Mutations in a minibinder against an alphaproteobacterial chorismate mutase

Target, chorismate mutase from Alphaproteobacteria: MKKFNTIEEIRNEIDKLDLKIVELISQRKDLVSEVVKLKRKDQIIDQERIDQILKKLNLEAKKRGIPEVMIEKLWDIMIKSFIKYEEEIYDEVHKK

Starting minibinder: SEELRAEVRDLARLIAETKRQKAAHIVRRKEVLRQIRELKGSGGDPEELEEAQREARMLKRRVEALADKIRWLASEREEILRALQ

In silico complex, binder last:
Amino acid sequence: MKKFNTIEEIRNEIDKLDLKIVELISQRKDLVSEVVKLKRKDQIIDQERIDQILKKLNLEAKKRGIPEVMIEKLWDIMIKSFIKYEEEIYDEVHKK
Amino acid sequence: SEELRAEVRDLARLIAETKRQKAAHIVRRKEVLRQIRELKGSGGDPEELEEAQREARMLKRRVEALADKIRWLASEREEILRALQ
């Protein structure tokens, strides 16, 4: 475990983690772009899938000692943002 | 064309089904919120209260997602209807 002496040292490590998180979000976006090619219009908003995602992540949050409500709030926004993205690209991806 | 008209009918059916699902969740959430008030008022079982609060949050998210789905499907149906003019 790293020892930190200043707030600035900890913030630098948080900044590094944030860039890794953005990289993972970019990878998620690429996968979502691929799956939209395979989706019908009624599959863009899939409540059963949303419930499955949140259930899995709530279990992982508990395992890692992350507050359950923190993960729920973050992924609520994440899922809604990606659904809006899917809606925006749907016609272009199914252009024929 | 008949393909577009069939799609309009399919979308109408899906919208109606989605509205029924949303209404059911709204009713269930009202029941859960009542349960939460009763548990808080009576000093009820803390574990039961936490579970009810979790269900209320889930149902709120479900209602929001279904409302968004209704708007998305309705927008698509309108686009097809305009193409049939």
């Amino acid at each position: 475990m790293k020892k930190f002496n200043t707030i600035e040292e900890i913030r630098n490590e948080i900044d590094k983690l944030d860039l890794k998180i953005v990289e993972l979000i970019s990878q998620r976006k690429d996968l979502v772009s691929e799956v939209v090619k395979l989706k019908r219009k009624d599959q863009i908003i899939d409540q059963e899938r949303i419930d499955q995602i949140l259930k899995k992540l709530n279990l992982e949050a508990k395992k890692r000692g992350i507050p359950e409500v923190m993960i729920e709030k973050l992924w609520d926004i994440m899922i809604k943002s990606f659904i809006k993205y899917e809606e925006e690209i749907y016609d272009e991806v199914h252009k024929k | 064309s008949e393909e577009l008209r069939a799609e309009v009918r399919d979308l109408a059916r899906l919208i109606a089904e989605t509205k029924r699902q949303k209404a059911a969740h709204i009713v269930r959430r009202k029941e859960v919120l009542r349960q939460i008030r009763e548990l808080k008022g009576s000093g009820g079982d803390p574990e039961e209260l936490e579970e009810a609060q979790r269900e209320a949050r889930m149902l709120k998210r479900r209602v929001e997602a279904l409302a968004d789905k209704i708007r998305w499907l309705a927008s698509e149906r309108e686009e097809i209807l305009r193409a049939l003019q």

None of these binders was made or assayed, and all structures and effects on binding are computed predictions.

1. The first trial applied R62→L to the starting sequence, which served as the initial working design. R62, on binder helix 2, lay against target Q47 and formed a salt bridge with target D51. The mutation was predicted to diminish binding and was not kept. The variant could not be placed reliably on the target, but a likely cost was the ion pair with D51, which leucine cannot make.

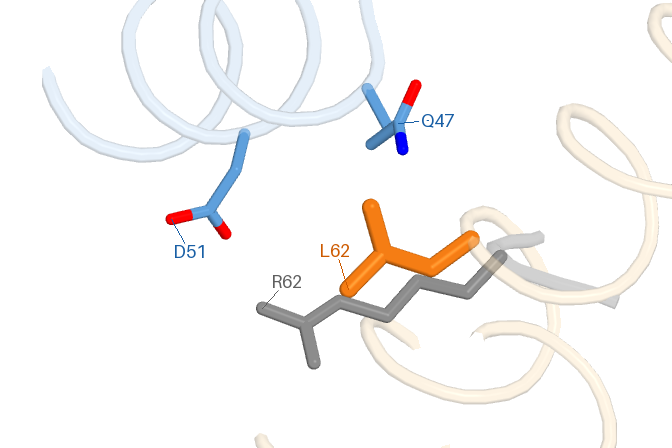
R62→L beside target Q47 and D51, with the old side chain gray, the new one orange and target residues blue, as in all close-ups. Each close-up shows one of several predicted models, with close polar atoms joined by dashes; a bond that most other predictions lack is treated as absent in the text.

2. A65→G removed a helix 2 methyl group that only grazed target I45, Q47 and I50. Predicted binding was essentially unchanged, and alanine stayed. Glycine remained in marginal contact with I45 and Q47, while binder D68 lost both its packing against I45 and its proximity to target E87. The methyl group apparently contributed little.

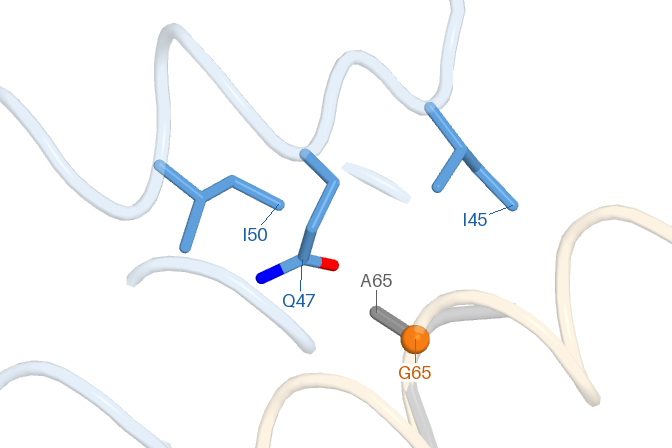
A65→G with target I45, Q47 and I50.

3. D68, on binder helix 2, rested against target I45 and sat near the like charge of target E87. The variant D68→L performed on a par with the working design in silico and was set aside. Leucine made only glancing contact with I45, so any relief of charge repulsion may have been offset by poorer packing.

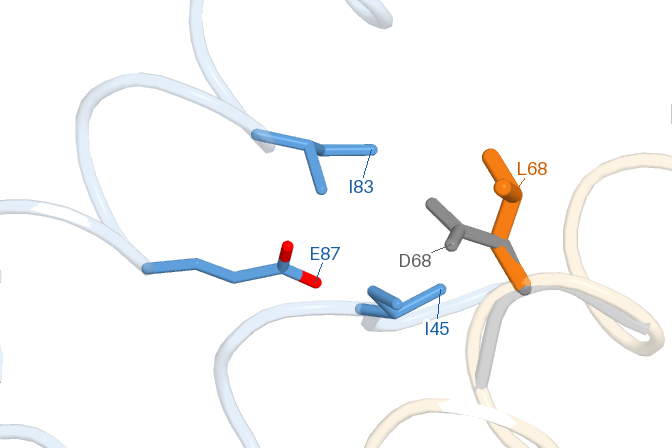
D68→L with target I45, I83 and E87.

4. E64→V replaced a helix 2 glutamate that formed a salt bridge with target K80 but also lay close to the acidic target D76. This variant underperformed in silico and was dropped. Its modelled placement was uncertain. Valine offers nothing to a lysine's charged tip, and losing a polar partner for K80 plausibly outweighed the removal of repulsion from D76.

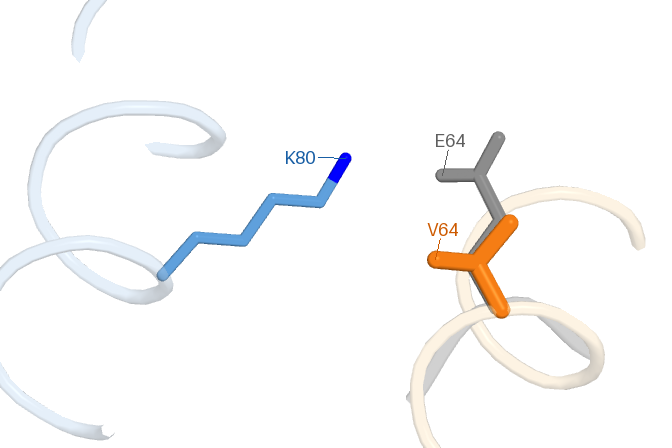
E64→V with target K80.

5. A65→F put an aromatic ring in place of the helix 2 alanine that skimmed target I45, Q47 and I50. The mutation was predicted to boost binding and entered the working design. F65 packed against target I50, I79, K80 and I83, while binder D68 no longer sat firmly on I45 or close to target E87. The ring probably covered a hydrophobic patch, made of isoleucines and the aliphatic stem of K80, that alanine was too short to fill.

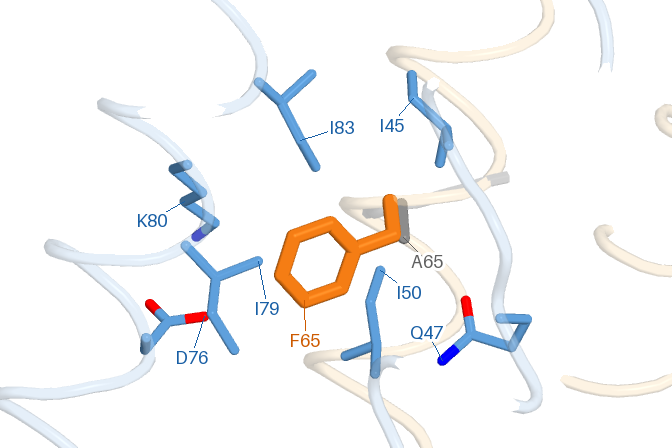
A65→F among target I45, Q47, I50, D76, I79, K80 and I83.

6. L73→K introduced a positive charge on helix 2, where leucine lay against target D42. The variant underperformed the F65-containing working design by a wide margin in silico, so leucine was retained. No dependable model of the complex emerged. Although lysine might seem a natural partner for D42, target K41 was also nearby, and the site may need a nonpolar surface more than a charge that is costly to desolvate.

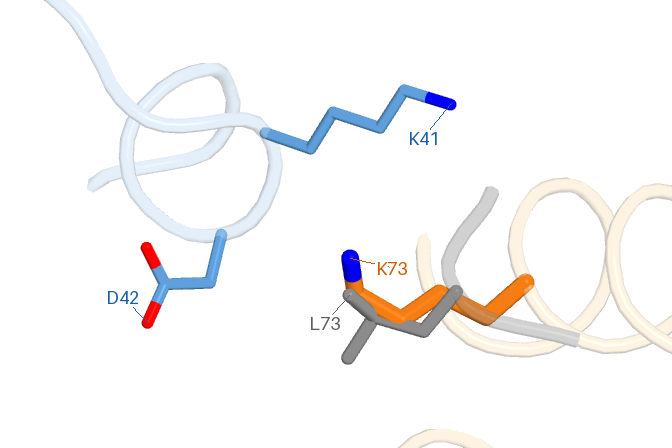
L73→K with target K41 and D42.

7. D68→I changed the helix 2 aspartate, which by now only brushed target I45. The mutation made no appreciable difference to predicted binding and was not adopted. Isoleucine packed against I45, and binder W72 gained contact with the same residue. Extra packing on I45 therefore seemed insufficient to improve the interface.

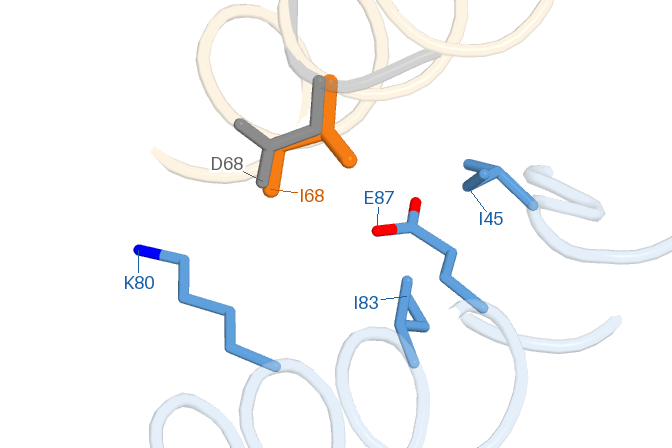
D68→I with target I45, K80, I83 and E87.

8. K69→I altered a helix 2 lysine that lay along target I45 and hydrogen-bonded to its backbone. Binding was predicted to diminish sharply, and K69 was kept. The variant had no well-defined position on the target. Isoleucine is nonpolar like the lysine stem, but it lacks both the reach and the amino group, which suggests that the bond to the target backbone was an important anchor.

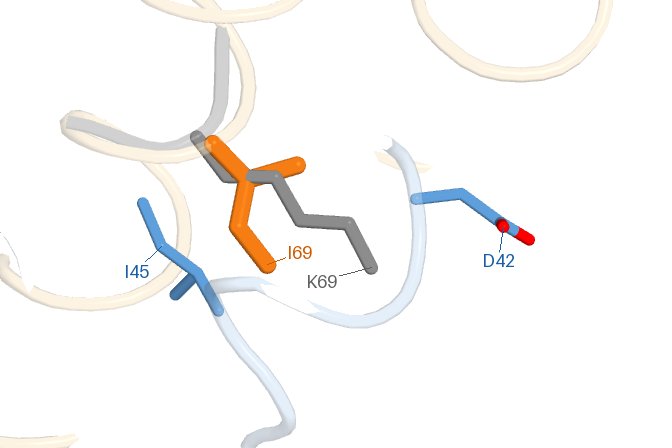
K69→I, laid onto the pose of the earlier design, with target D42 and I45.

9. D68→V placed a small branched side chain on helix 2, where aspartate made slight contact with target I45. It underperformed in silico and was discarded. No trustworthy pose was obtained, leaving the result without an explanation from contacts. Valine's modest helix propensity is not a sufficient reason, since aspartate is also a poor helix former and the similarly branched isoleucine was tolerated.

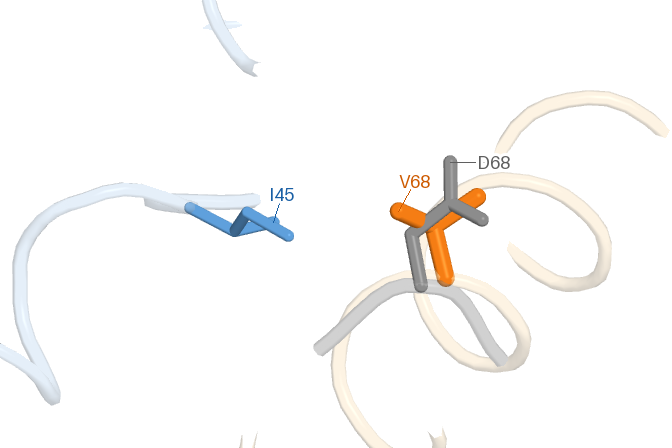
D68→V with target I45.

10. E64→Q neutralized the helix 2 glutamate that paired with target K80 and lay near target D76. Predicted binding held level, and the working design kept E64. Glutamine hydrogen-bonded to K80, while binder E76 came close to the like charge of target D91. Set against the valine result, this suggested that position 64 needed a polar partner for K80 but not necessarily a charged one.

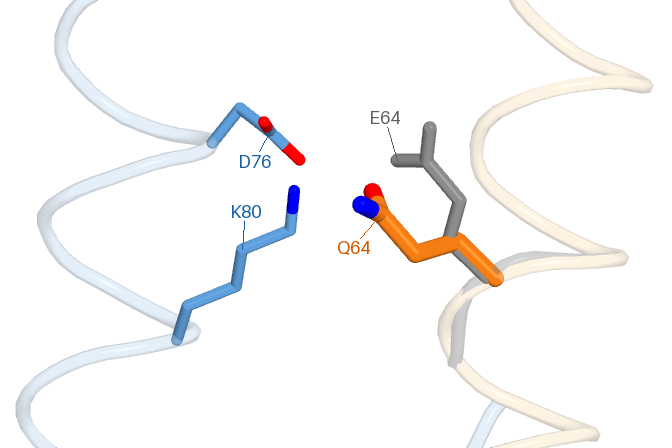
E64→Q with target D76 and K80.

11. R57, on binder helix 2, formed a salt bridge with target E72. Shortening it by R57→N neither boosted nor diminished predicted binding, and arginine stayed. Asparagine made no persistent target contact. Binder R61 also lost its bridge to E72, and binder R54 its packing against target E68, whereas binder E7 paired with target K41 and binder E76 approached target D91. The R57 bridge appeared dispensable, although the new ion pair may have compensated for it.

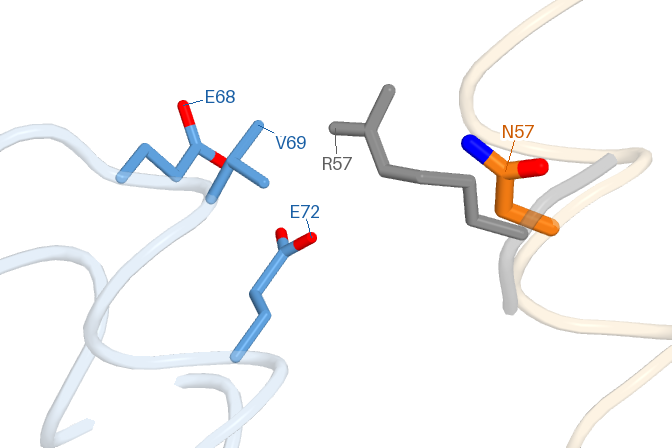
R57→N with target E68, V69 and E72.

12. E64→D took one methylene from the helix 2 glutamate that bridged to target K80 beside target D76. The variant roughly matched the working design in silico and was not carried forward. Aspartate preserved the K80 salt bridge, although binder R61 lost its bridge to target E72 and its packing against D76. A polar link to K80 again seemed to matter more than the exact side chain supplying it.

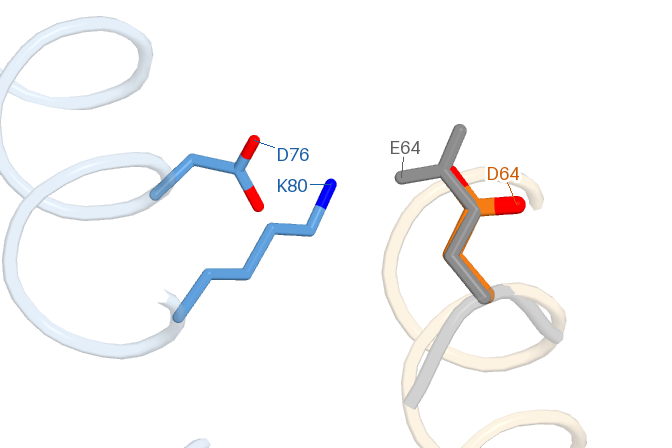
E64→D with target D76 and K80.

13. R57→Y exchanged the helix 2 arginine that paired with target E72 for an aromatic residue. Little changed in predicted binding, and the working design stood. Tyrosine leaned on E72, binder E7 bridged to target K41, and binder E76 neared target D91. Binder R54, W72 and L73 lost packing against target E68, K41 and D42, respectively. With both asparagine and tyrosine tolerated, position 57 looked permissive.

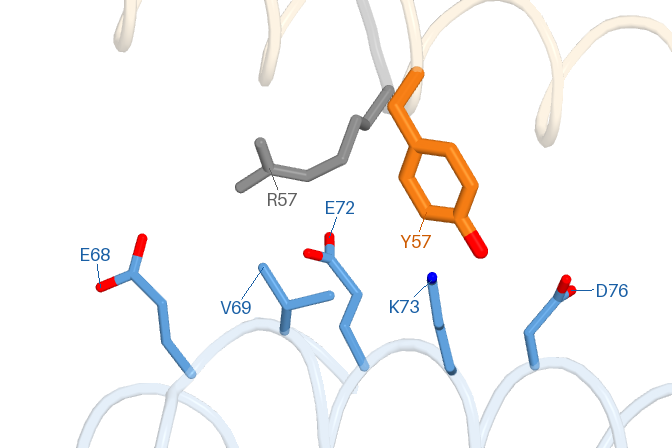
R57→Y with target E68, V69, E72, K73 and D76.

14. L14→Y enlarged a residue on binder helix 1 that rested against target D42. The variant outperformed the working design in silico and replaced it. Y14 still packed against D42, binder E7 gained a salt bridge with target K41, and binder E76 drew near target D91. The broad ring with its polar hydroxyl may suit this charged surface better than leucine. The E7 bridge was a less likely sole cause, having also appeared in both neutral R57 variants.

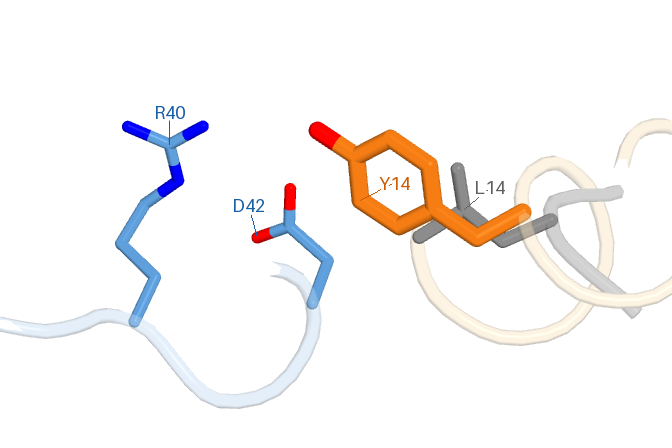
L14→Y with target R40 and D42.

15. R61→K conserved the charge of a helix 2 arginine that packed against target L54 and D76 and bridged to target E72. The exchange was predicted to diminish binding and was rejected. Lysine kept the E72 and D76 contacts but not the one with L54. Elsewhere, binder K69 gained a hydrogen bond to the backbone of target D42, and binder W72 lost packing against target K41. Charge alone was apparently insufficient, and arginine's longer reach toward L54 probably mattered.

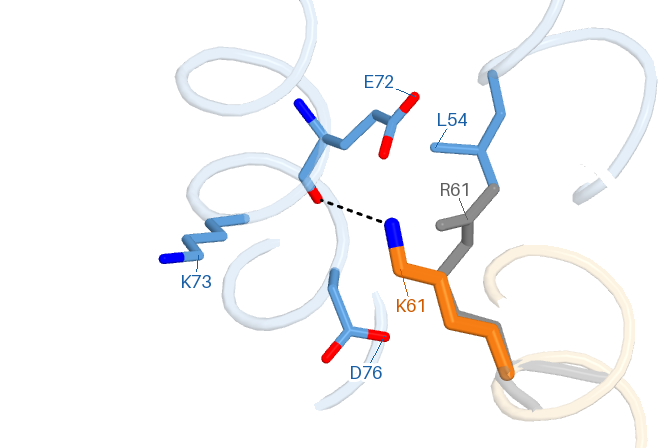
R61→K with target L54, E72, K73 and D76.

16. W72→H substituted a helix 2 tryptophan that hydrogen-bonded to the backbone of target K41 and packed against target K41, I44, E87 and Y90. In silico, the variant underperformed severely, and tryptophan remained. The binding geometry could not be modelled with confidence. Histidine can also donate a hydrogen bond, but its smaller, more polar ring presumably could not span the target loop and helices as the indole did.

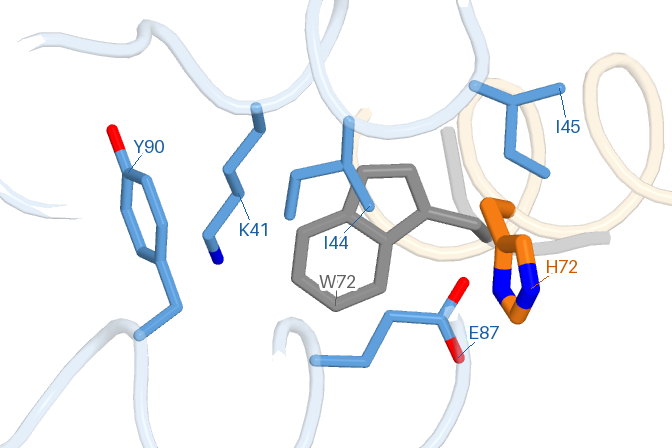
W72→H with target K41, I44, I45, E87 and Y90.

17. D68→M gave a long, flexible side chain to the helix 2 position where aspartate scarcely reached target I45. Binding was predicted to be boosted, and M68 joined Y14 and F65 in the working design. Methionine packed against target K80 and I83. Binder W72 gained contact with I45, while binder R54 lost packing against target E68. Hydrophobicity alone had not helped with leucine, isoleucine or valine, so the benefit likely came from an unbranched chain reaching the patch already contacted by F65.

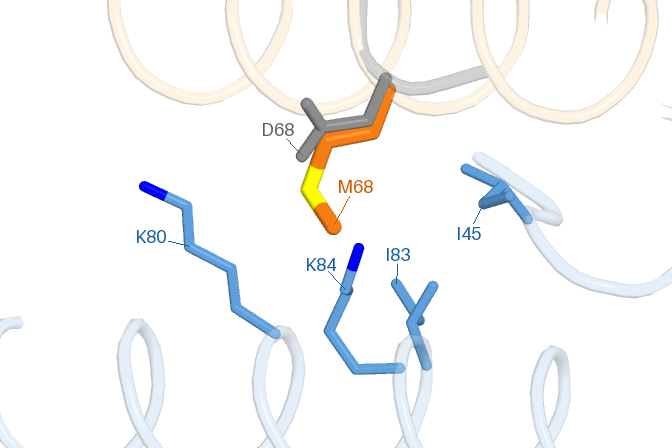
D68→M with target I45, K80, I83 and K84.

18. L66→A trimmed a helix 2 leucine that lay at the limit of contact with target Q47. This variant outperformed the working design in silico and took its place. Alanine had no stable contact with the target, so the contacts did not explain the gain. Removing bulk at the rim of the interface, or alanine's strong preference for helices, may have contributed.

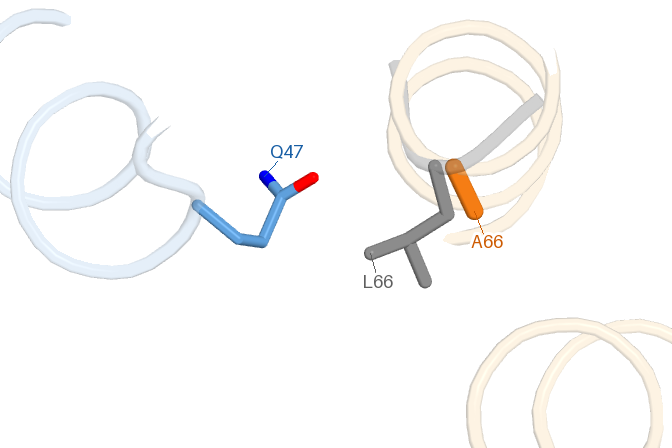
L66→A with target Q47.

19. E78→A removed the charge of a helix 2 glutamate that made no lasting contact with the target. The predicted effect was negligible, and the mutation was not retained. Alanine likewise stayed clear of the target, as expected for a position outside the interface.

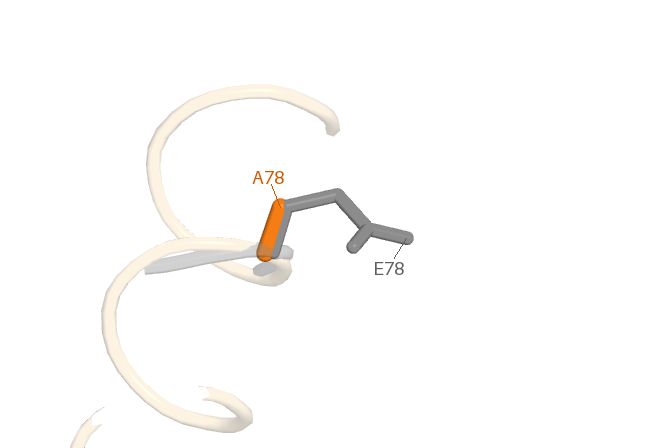
E78→A, with no target residue near enough to be drawn.

The best design overall was that of trial 18, carrying L14→Y/A65→F/L66→A/D68→M. It far outperformed the starting design in silico, and its interface was predicted with confidence.

Final minibinder: SEELRAEVRDLARYIAETKRQKAAHIVRRKEVLRQIRELKGSGGDPEELEEAQREARMLKRRVEFAAMKIRWLASEREEILRALQ

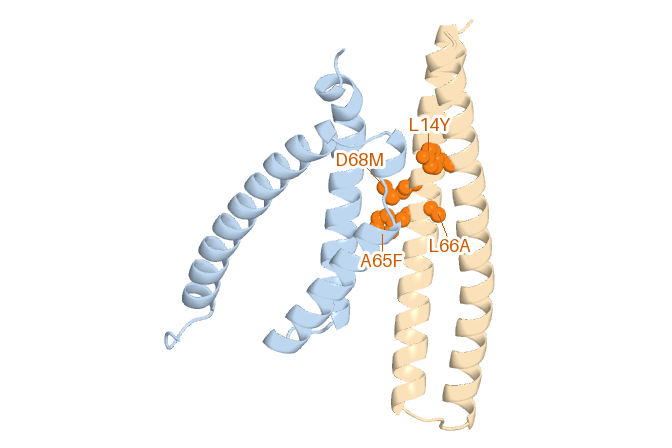
The final complex, with the target pale blue, the binder pale orange and the side chains that differ from the start shown as orange spheres.

The predictions favored an interface carried mainly by binder helix 2. At its center, an aromatic residue at 65 covered target I45, I50, I79, K80 and I83, and a long, unbranched nonpolar residue at 68 extended the coverage of K80 and I83. Binder K69, W72 and L73 held the target segment from K41 to I45, the first two through hydrogen bonds to its backbone as well as packing, and the substitutions tried at these positions caused the largest predicted losses. Helix 1 supported the same region, with Y14 against target D42 and E7 paired with target K41.

Around this core, the predictions favored arginine at binder position 61 to reach target L54 and E72, arginine at 62 to pair with target D51, an acid or amide at 64 to engage target K80, and alanine over leucine at 66. Binder positions 57 and 78 tolerated the changes tried. The changes to avoid, on this computed evidence, were replacing the polar side chains at 62, 64 or 69 with aliphatic ones, shortening R61 or shrinking W72, and placing lysine at 73 or valine at 68.